Engineer: A phenylalanine sits at the very end of our target, a peptidase S24/S26A/S26B/S26C domain-containing protein from Lactobacillales.

The target sequence is: MIQRDPTKPRAIELTVLGLEAIGVQQESIPMLGTVTAGEPILAVEEASDFFPIPPNLTTQDGQLFMLTIRGESMINAGILDGDQVIVRKQDSAENGDIVIAMTEEEEATCKRFYKEKDHIRLQPENDFMEPIILPIVKILGEVVGLYRHF

The starting minibinder, 63 residues long, is: QTPYDIAREIALEQRDKYIPLAFFAQKSEDGDYIDIYFVFLDKETGRLVFGRARYDLERREIQ

What are its variants judged on?

Analyst: Every structure and outcome is computed rather than measured, with binding changes reflecting how a prediction model rates each interface. Each candidate is made from, and compared with, the best design so far, the baseline.

Engineer: What does Pro20Met/Ala25Leu do to the binder?

Analyst: Both positions lie in its first strand. The starting design has no reliable placement on the target, so its contacts are unknown. The pair is predicted to impair binding. This candidate cannot be placed either, leaving the cause open.

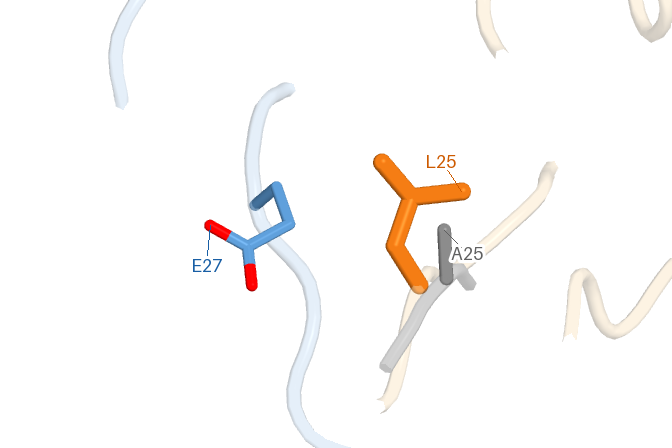
Ala25Leu is shown with the old binder laid onto the new pose, the old side chain gray, the new one orange and target Glu27 blue. Throughout, dashed lines are the polar contacts of just the one model drawn; some don't hold up in repeat predictions, and the text doesn't count them.

Engineer: And Glu9Pro/Leu48Ile/Ala53Gly?

Analyst: Binder Glu9 is in the helix, and the others are in the third strand. The result is a predicted loss, again without dependable contacts. Proline can break a helix and glycine can loosen a strand, so the fold may suffer.

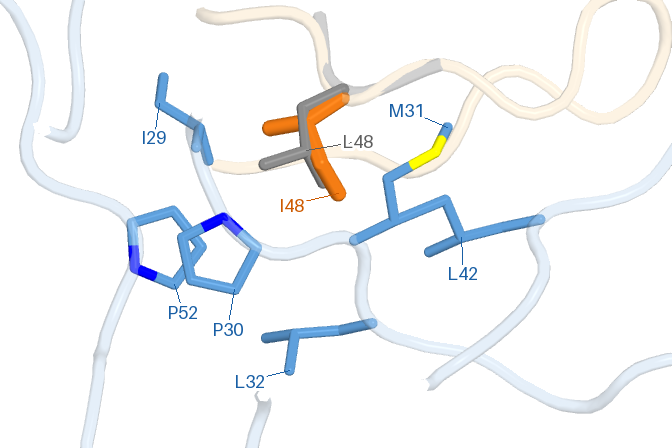
Leu48Ile appears with target Leu32, Leu42 and Pro52, the old binder overlaid on the new pose.

Engineer: What about Phe24Asn alone?

Analyst: Exchanging this first-strand aromatic ring for a small polar amide is predicted to impair binding. The pose stays uncertain, but the position may need a hydrophobic side chain.

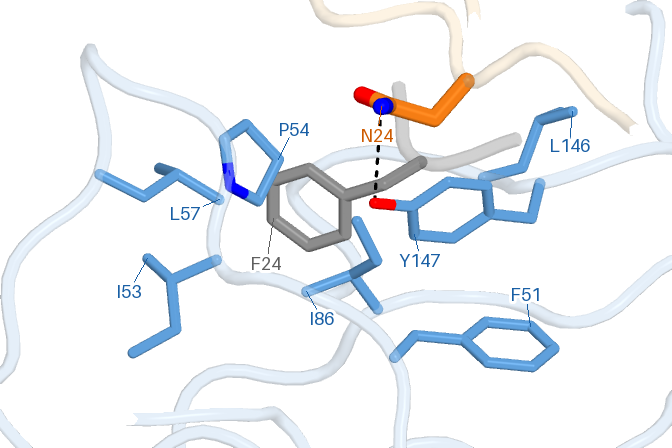
Phe24Asn is shown with target Phe51, Ile86 and Tyr147.

Engineer: How does Phe23Ile/Ala25Ile/Glu29Leu fare?

Analyst: It puts branched side chains in the first strand and removes a loop charge, for a predicted loss. Without a trustworthy pose, I cannot say which replacement matters.

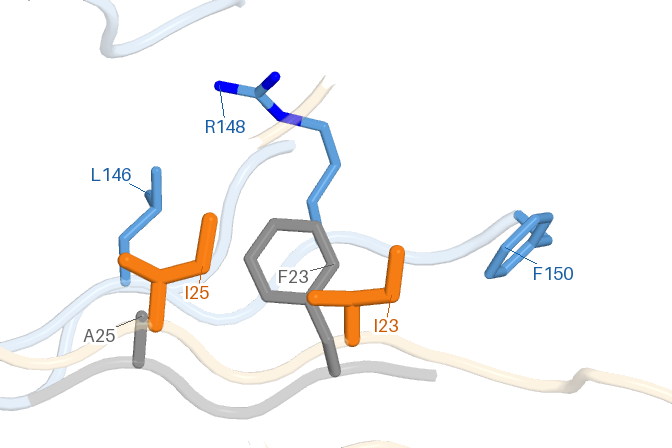
Phe23Ile/Ala25Ile is shown with target Leu146, Arg148 and Phe150.

Engineer: And Glu9Gly/Phe23Ser/Phe50His?

Analyst: The helix receives a glycine, while phenylalanines in the first and third strands become more polar residues. Binding is predicted to suffer. Placement is still unresolved, though a floppier helix or reduced hydrophobic surface could contribute.

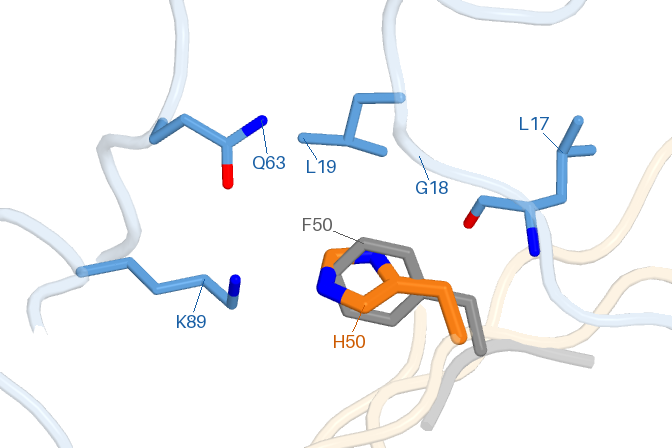
Phe50His appears with target Leu17, Gly18 and Leu19, the old binder overlaid on the new pose.

Engineer: What happens with Ala53Ile?

Analyst: Enlarging this third-strand side chain leaves predicted binding about the same, and no clear pose emerges. The replacement is not kept.

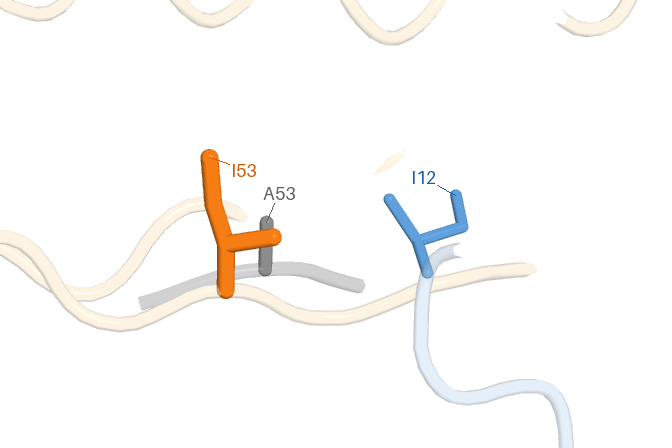
Ala53Ile is shown with target Ile12.

Engineer: How about Tyr18Val/Pro20Phe/Phe50Asn?

Analyst: These replacements, two in the first strand and one in the third, give a predicted loss. There are no reliable contacts to explain it.

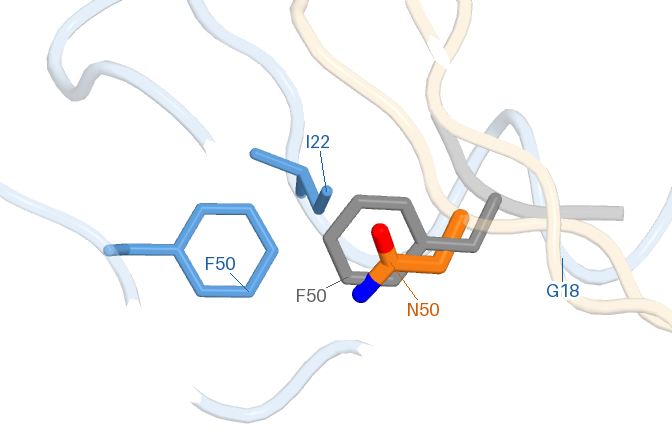
Phe50Asn appears with target Gly18, Ile22 and Phe50, the old binder overlaid on the new pose.

Engineer: And Pro20Ile by itself?

Analyst: Removing the first-strand proline is predicted to impair binding. The pose remains doubtful, but methionine and phenylalanine here also belong to losing candidates, so proline's backbone constraint may be useful.

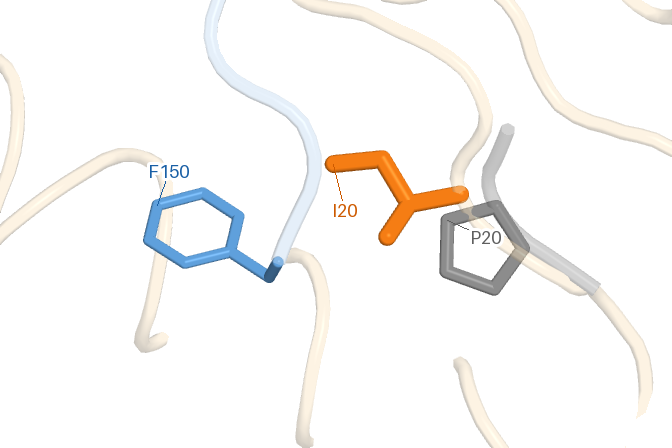
Pro20Ile is shown with target Phe150.

Engineer: What does Leu12Met/Tyr18Thr do?

Analyst: It puts a more flexible side chain on the helix and a smaller one on the first strand. Predicted binding is essentially unchanged, with placement still unsettled. The starting design remains the baseline.

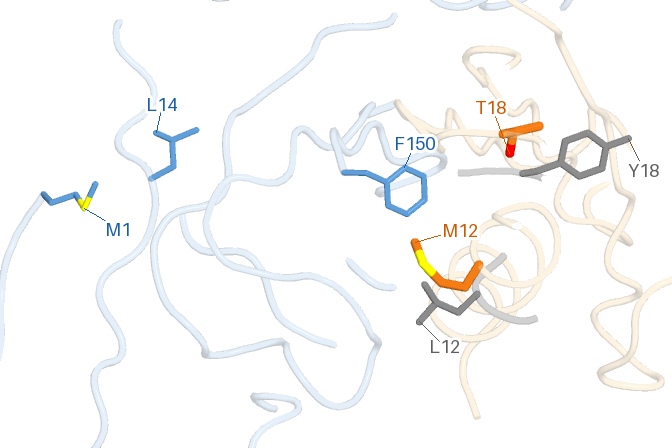
Leu12Met/Tyr18Thr is shown with target Met1, Leu14 and Phe150.

Engineer: And Phe24Leu/Ser28Thr?

Analyst: These lie in the first strand and a loop, with no known prior contacts. They give a predicted gain and become the baseline. There is now a credible pose, with binder Leu24 resting against target Ile86 and Tyr147, while Thr28 makes no lasting contact. Given the asparagine result, this patch may prefer a hydrophobic group more compact than phenylalanine, although neither replacement is tested alone.

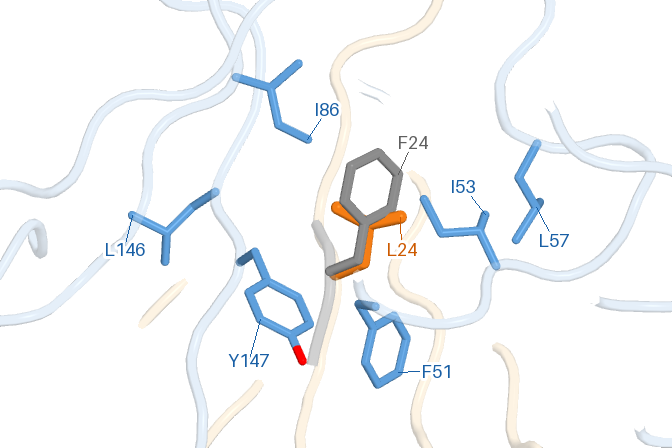
Phe24Leu is shown with target Phe51, Ile86 and Tyr147.

Engineer: What about Tyr4Phe/Leu48Ala/Gly51Pro?

Analyst: On the binder's helix, Tyr4 lies against target Gly78, Ile79 and Leu146. In its third strand, Leu48 has no stable partner and Gly51 grazes target Ile12, Glu13 and Leu14. Predicted binding holds level, so the baseline stays.

The pose shifts. Phe4 loses target Ile79, Ala48 brushes target Gln26, and Pro51 has no steady contact. The binder's own Gln26 gains a hydrogen bond to the target's Val144 backbone, and its Phe38 and Val39 gain packing, while its Thr2, Leu12 and Phe23 lose some. These changes may cancel out.

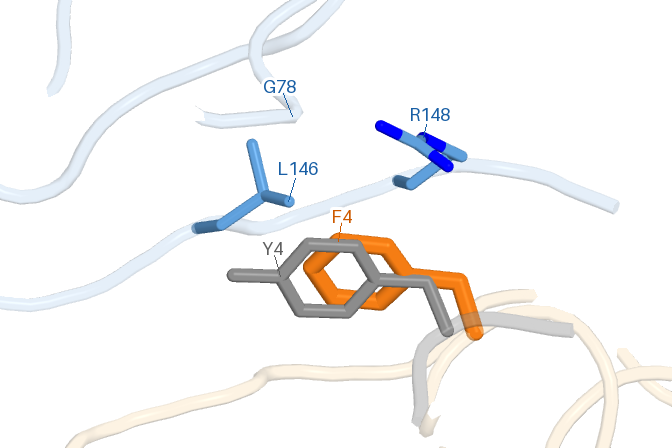
Tyr4Phe appears with target Gly78, Leu146 and Arg148, the old binder overlaid on the new pose.

Engineer: How does Arg8His fare?

Analyst: Arg8, on the binder's helix, leans on target Phe150. Histidine is predicted to improve binding and is carried forward. It keeps that packing and adds a hydrogen bond to target Arg148, while the pose shifts and binder Val49 leaves target Leu14. A shorter, mostly neutral side chain that can accept a hydrogen bond probably suits Arg148 better than another positive charge.

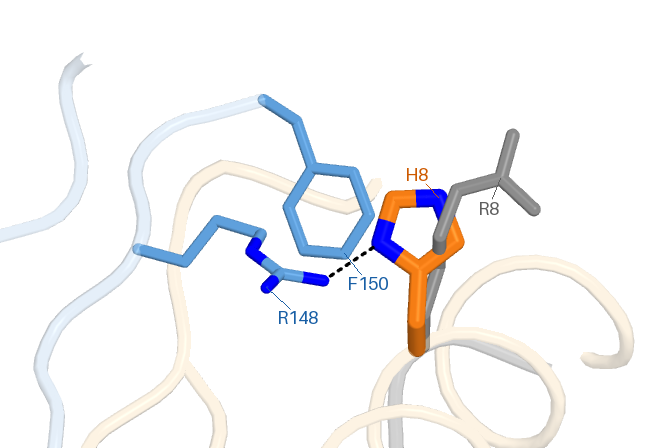
Arg8His is shown with target Arg148 and Phe150.

Engineer: And Thr2Ser/Gln26Leu/Tyr37Phe?

Analyst: Binder Thr2, in a loop, touches target Ala77 and Gly78. First-strand Gln26 only skims target Leu57, Gln60, Val144 and Gly145, and second-strand Tyr37 has no consistent contact. The set brings a predicted gain and joins the baseline.

In a shifted pose, Ser2 touches target Ala77 and hydrogen-bonds to its backbone. Leu26 settles against target Leu57, Ile86 and Val144, and Phe37 meets target Phe51 and Pro54. Shedding polar groups plausibly suits this greasy surface, but the new hydrogen bond could also contribute.

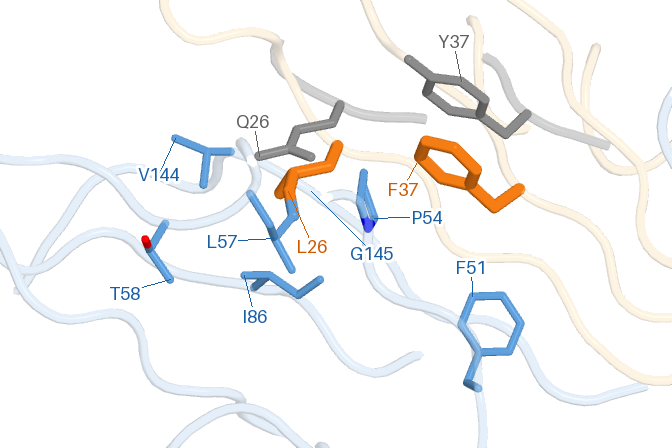
Gln26Leu/Tyr37Phe is shown with target Phe51, Pro54, Leu57, Ile86 and Val144.

Engineer: What does His8Ile/Ala25Asn do?

Analyst: Binder His8 engages target Arg148 and Phe150, while first-strand Ala25 shares a backbone hydrogen bond with target Leu146. The predicted loss is large, and the baseline stands.

Ile8 cannot hydrogen-bond through its side chain and only just reaches Arg148. Asn25 keeps the backbone bond, but binder Ser2, Leu12 and Leu26 lose their packing against target Ala77, Phe150 and Val144, respectively. Losing histidine, crowding the strand with asparagine, or both may loosen the wider interface.

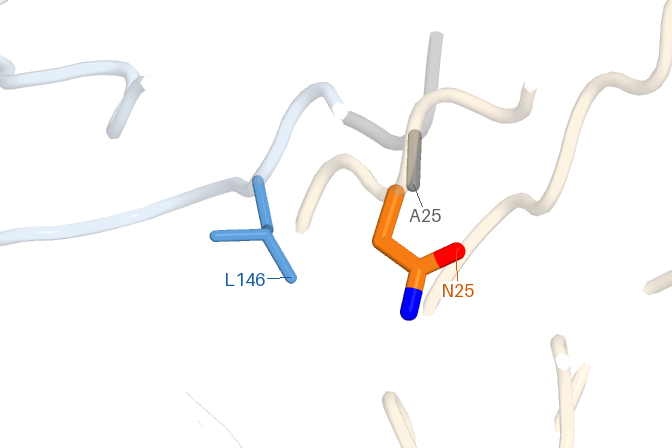
Ala25Asn is shown with target Leu146.

Engineer: How about Asp16Ala/Ala22Ser/Leu41Arg?

Analyst: Binder Asp16, in a loop, and Leu41, in the second strand, have no persistent target contacts, while first-strand Ala22 touches target Tyr147. Together the replacements are predicted to improve binding, and all are kept.

Ser22 still touches Tyr147, and Ala16 and Arg41 find no steady partners, so local contacts do not explain the result. The effect may be indirect: the pose shifts, binder Gln14 hydrogen-bonds to the backbone of target Arg10, and binder Phe38 meets target Ile12.

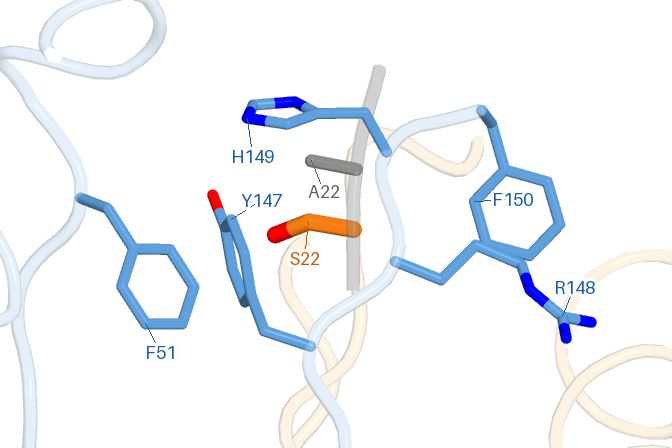
Ala22Ser is shown with target Phe51, Tyr147 and His149.

Engineer: And Tyr4Phe/Phe23Trp?

Analyst: Binder Tyr4 contacts target Gly78, Ile79 and Leu146. Binder Phe23 lies against target Leu146, Arg148 and Phe150, pairing backbones with Arg148. Predicted binding hardly moves, so neither replacement is kept.

Both new rings preserve those contacts, suggesting that these positions tolerate other aromatics. Elsewhere, binder His8 adds packing against target Arg148, while binder Arg47 loses its salt bridge to target Glu20.

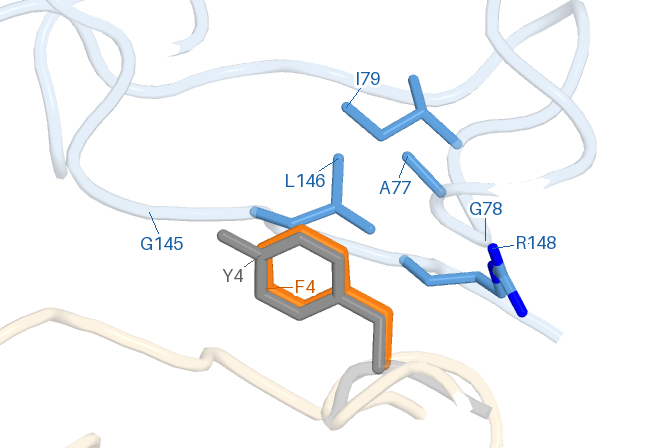
Tyr4Phe is shown with target Gly78, Ile79 and Leu146.

Engineer: Which design comes out best overall?

Analyst: The one carrying Thr2Ser/Arg8His/Asp16Ala/Ala22Ser/Phe24Leu/Gln26Leu/Ser28Thr/Tyr37Phe/Leu41Arg. It shows a large predicted gain over the start and a confidently modelled interface.

Its sequence is: QSPYDIAHEIALEQRAKYIPLSFLALKTEDGDYIDIFFVFRDKETGRLVFGRARYDLERREIQ

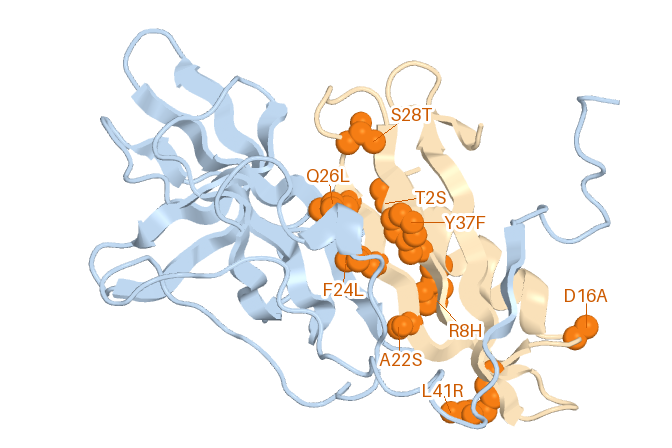
The whole final complex has the target pale blue, the binder pale orange and side chains that differ from the start as orange spheres.

Engineer: So what does this target want from a binder?

Analyst: The predictions favor backbone pairing supported by hydrophobic packing. Binder residues 21, 23, 25 and 27 pair with target Phe150, Arg148, Leu146 and Val144, while binder residues 48, 50 and 52 pair with target Leu17, Thr15 and Glu13.

Leucines at binder positions 24 and 26 and phenylalanine at 37 cover the target patch around Phe51, Leu57 and Ile86, though each arrives with other replacements. Aromatics at binder positions 4 and 23 fit against target Leu146.

Among polar contacts, binder His8 beside target Arg148 has the clearest support, because its predicted gain comes from a lone replacement. Binder Ser2 bonds to the target's Ala77 backbone, binder Glu9 and Glu13 form salt bridges with target Arg10, and binder Arg47 does so with target Glu20.

On the binder, the predictions disfavor asparagine at 24 and isoleucine at 20, albeit without reliable poses. More tentatively, since the evidence comes from combined replacements, they argue against isoleucine at 8, helix breakers at 9, nonaromatic residues at 23, side chains larger than alanine at 25 and polar ones at 50.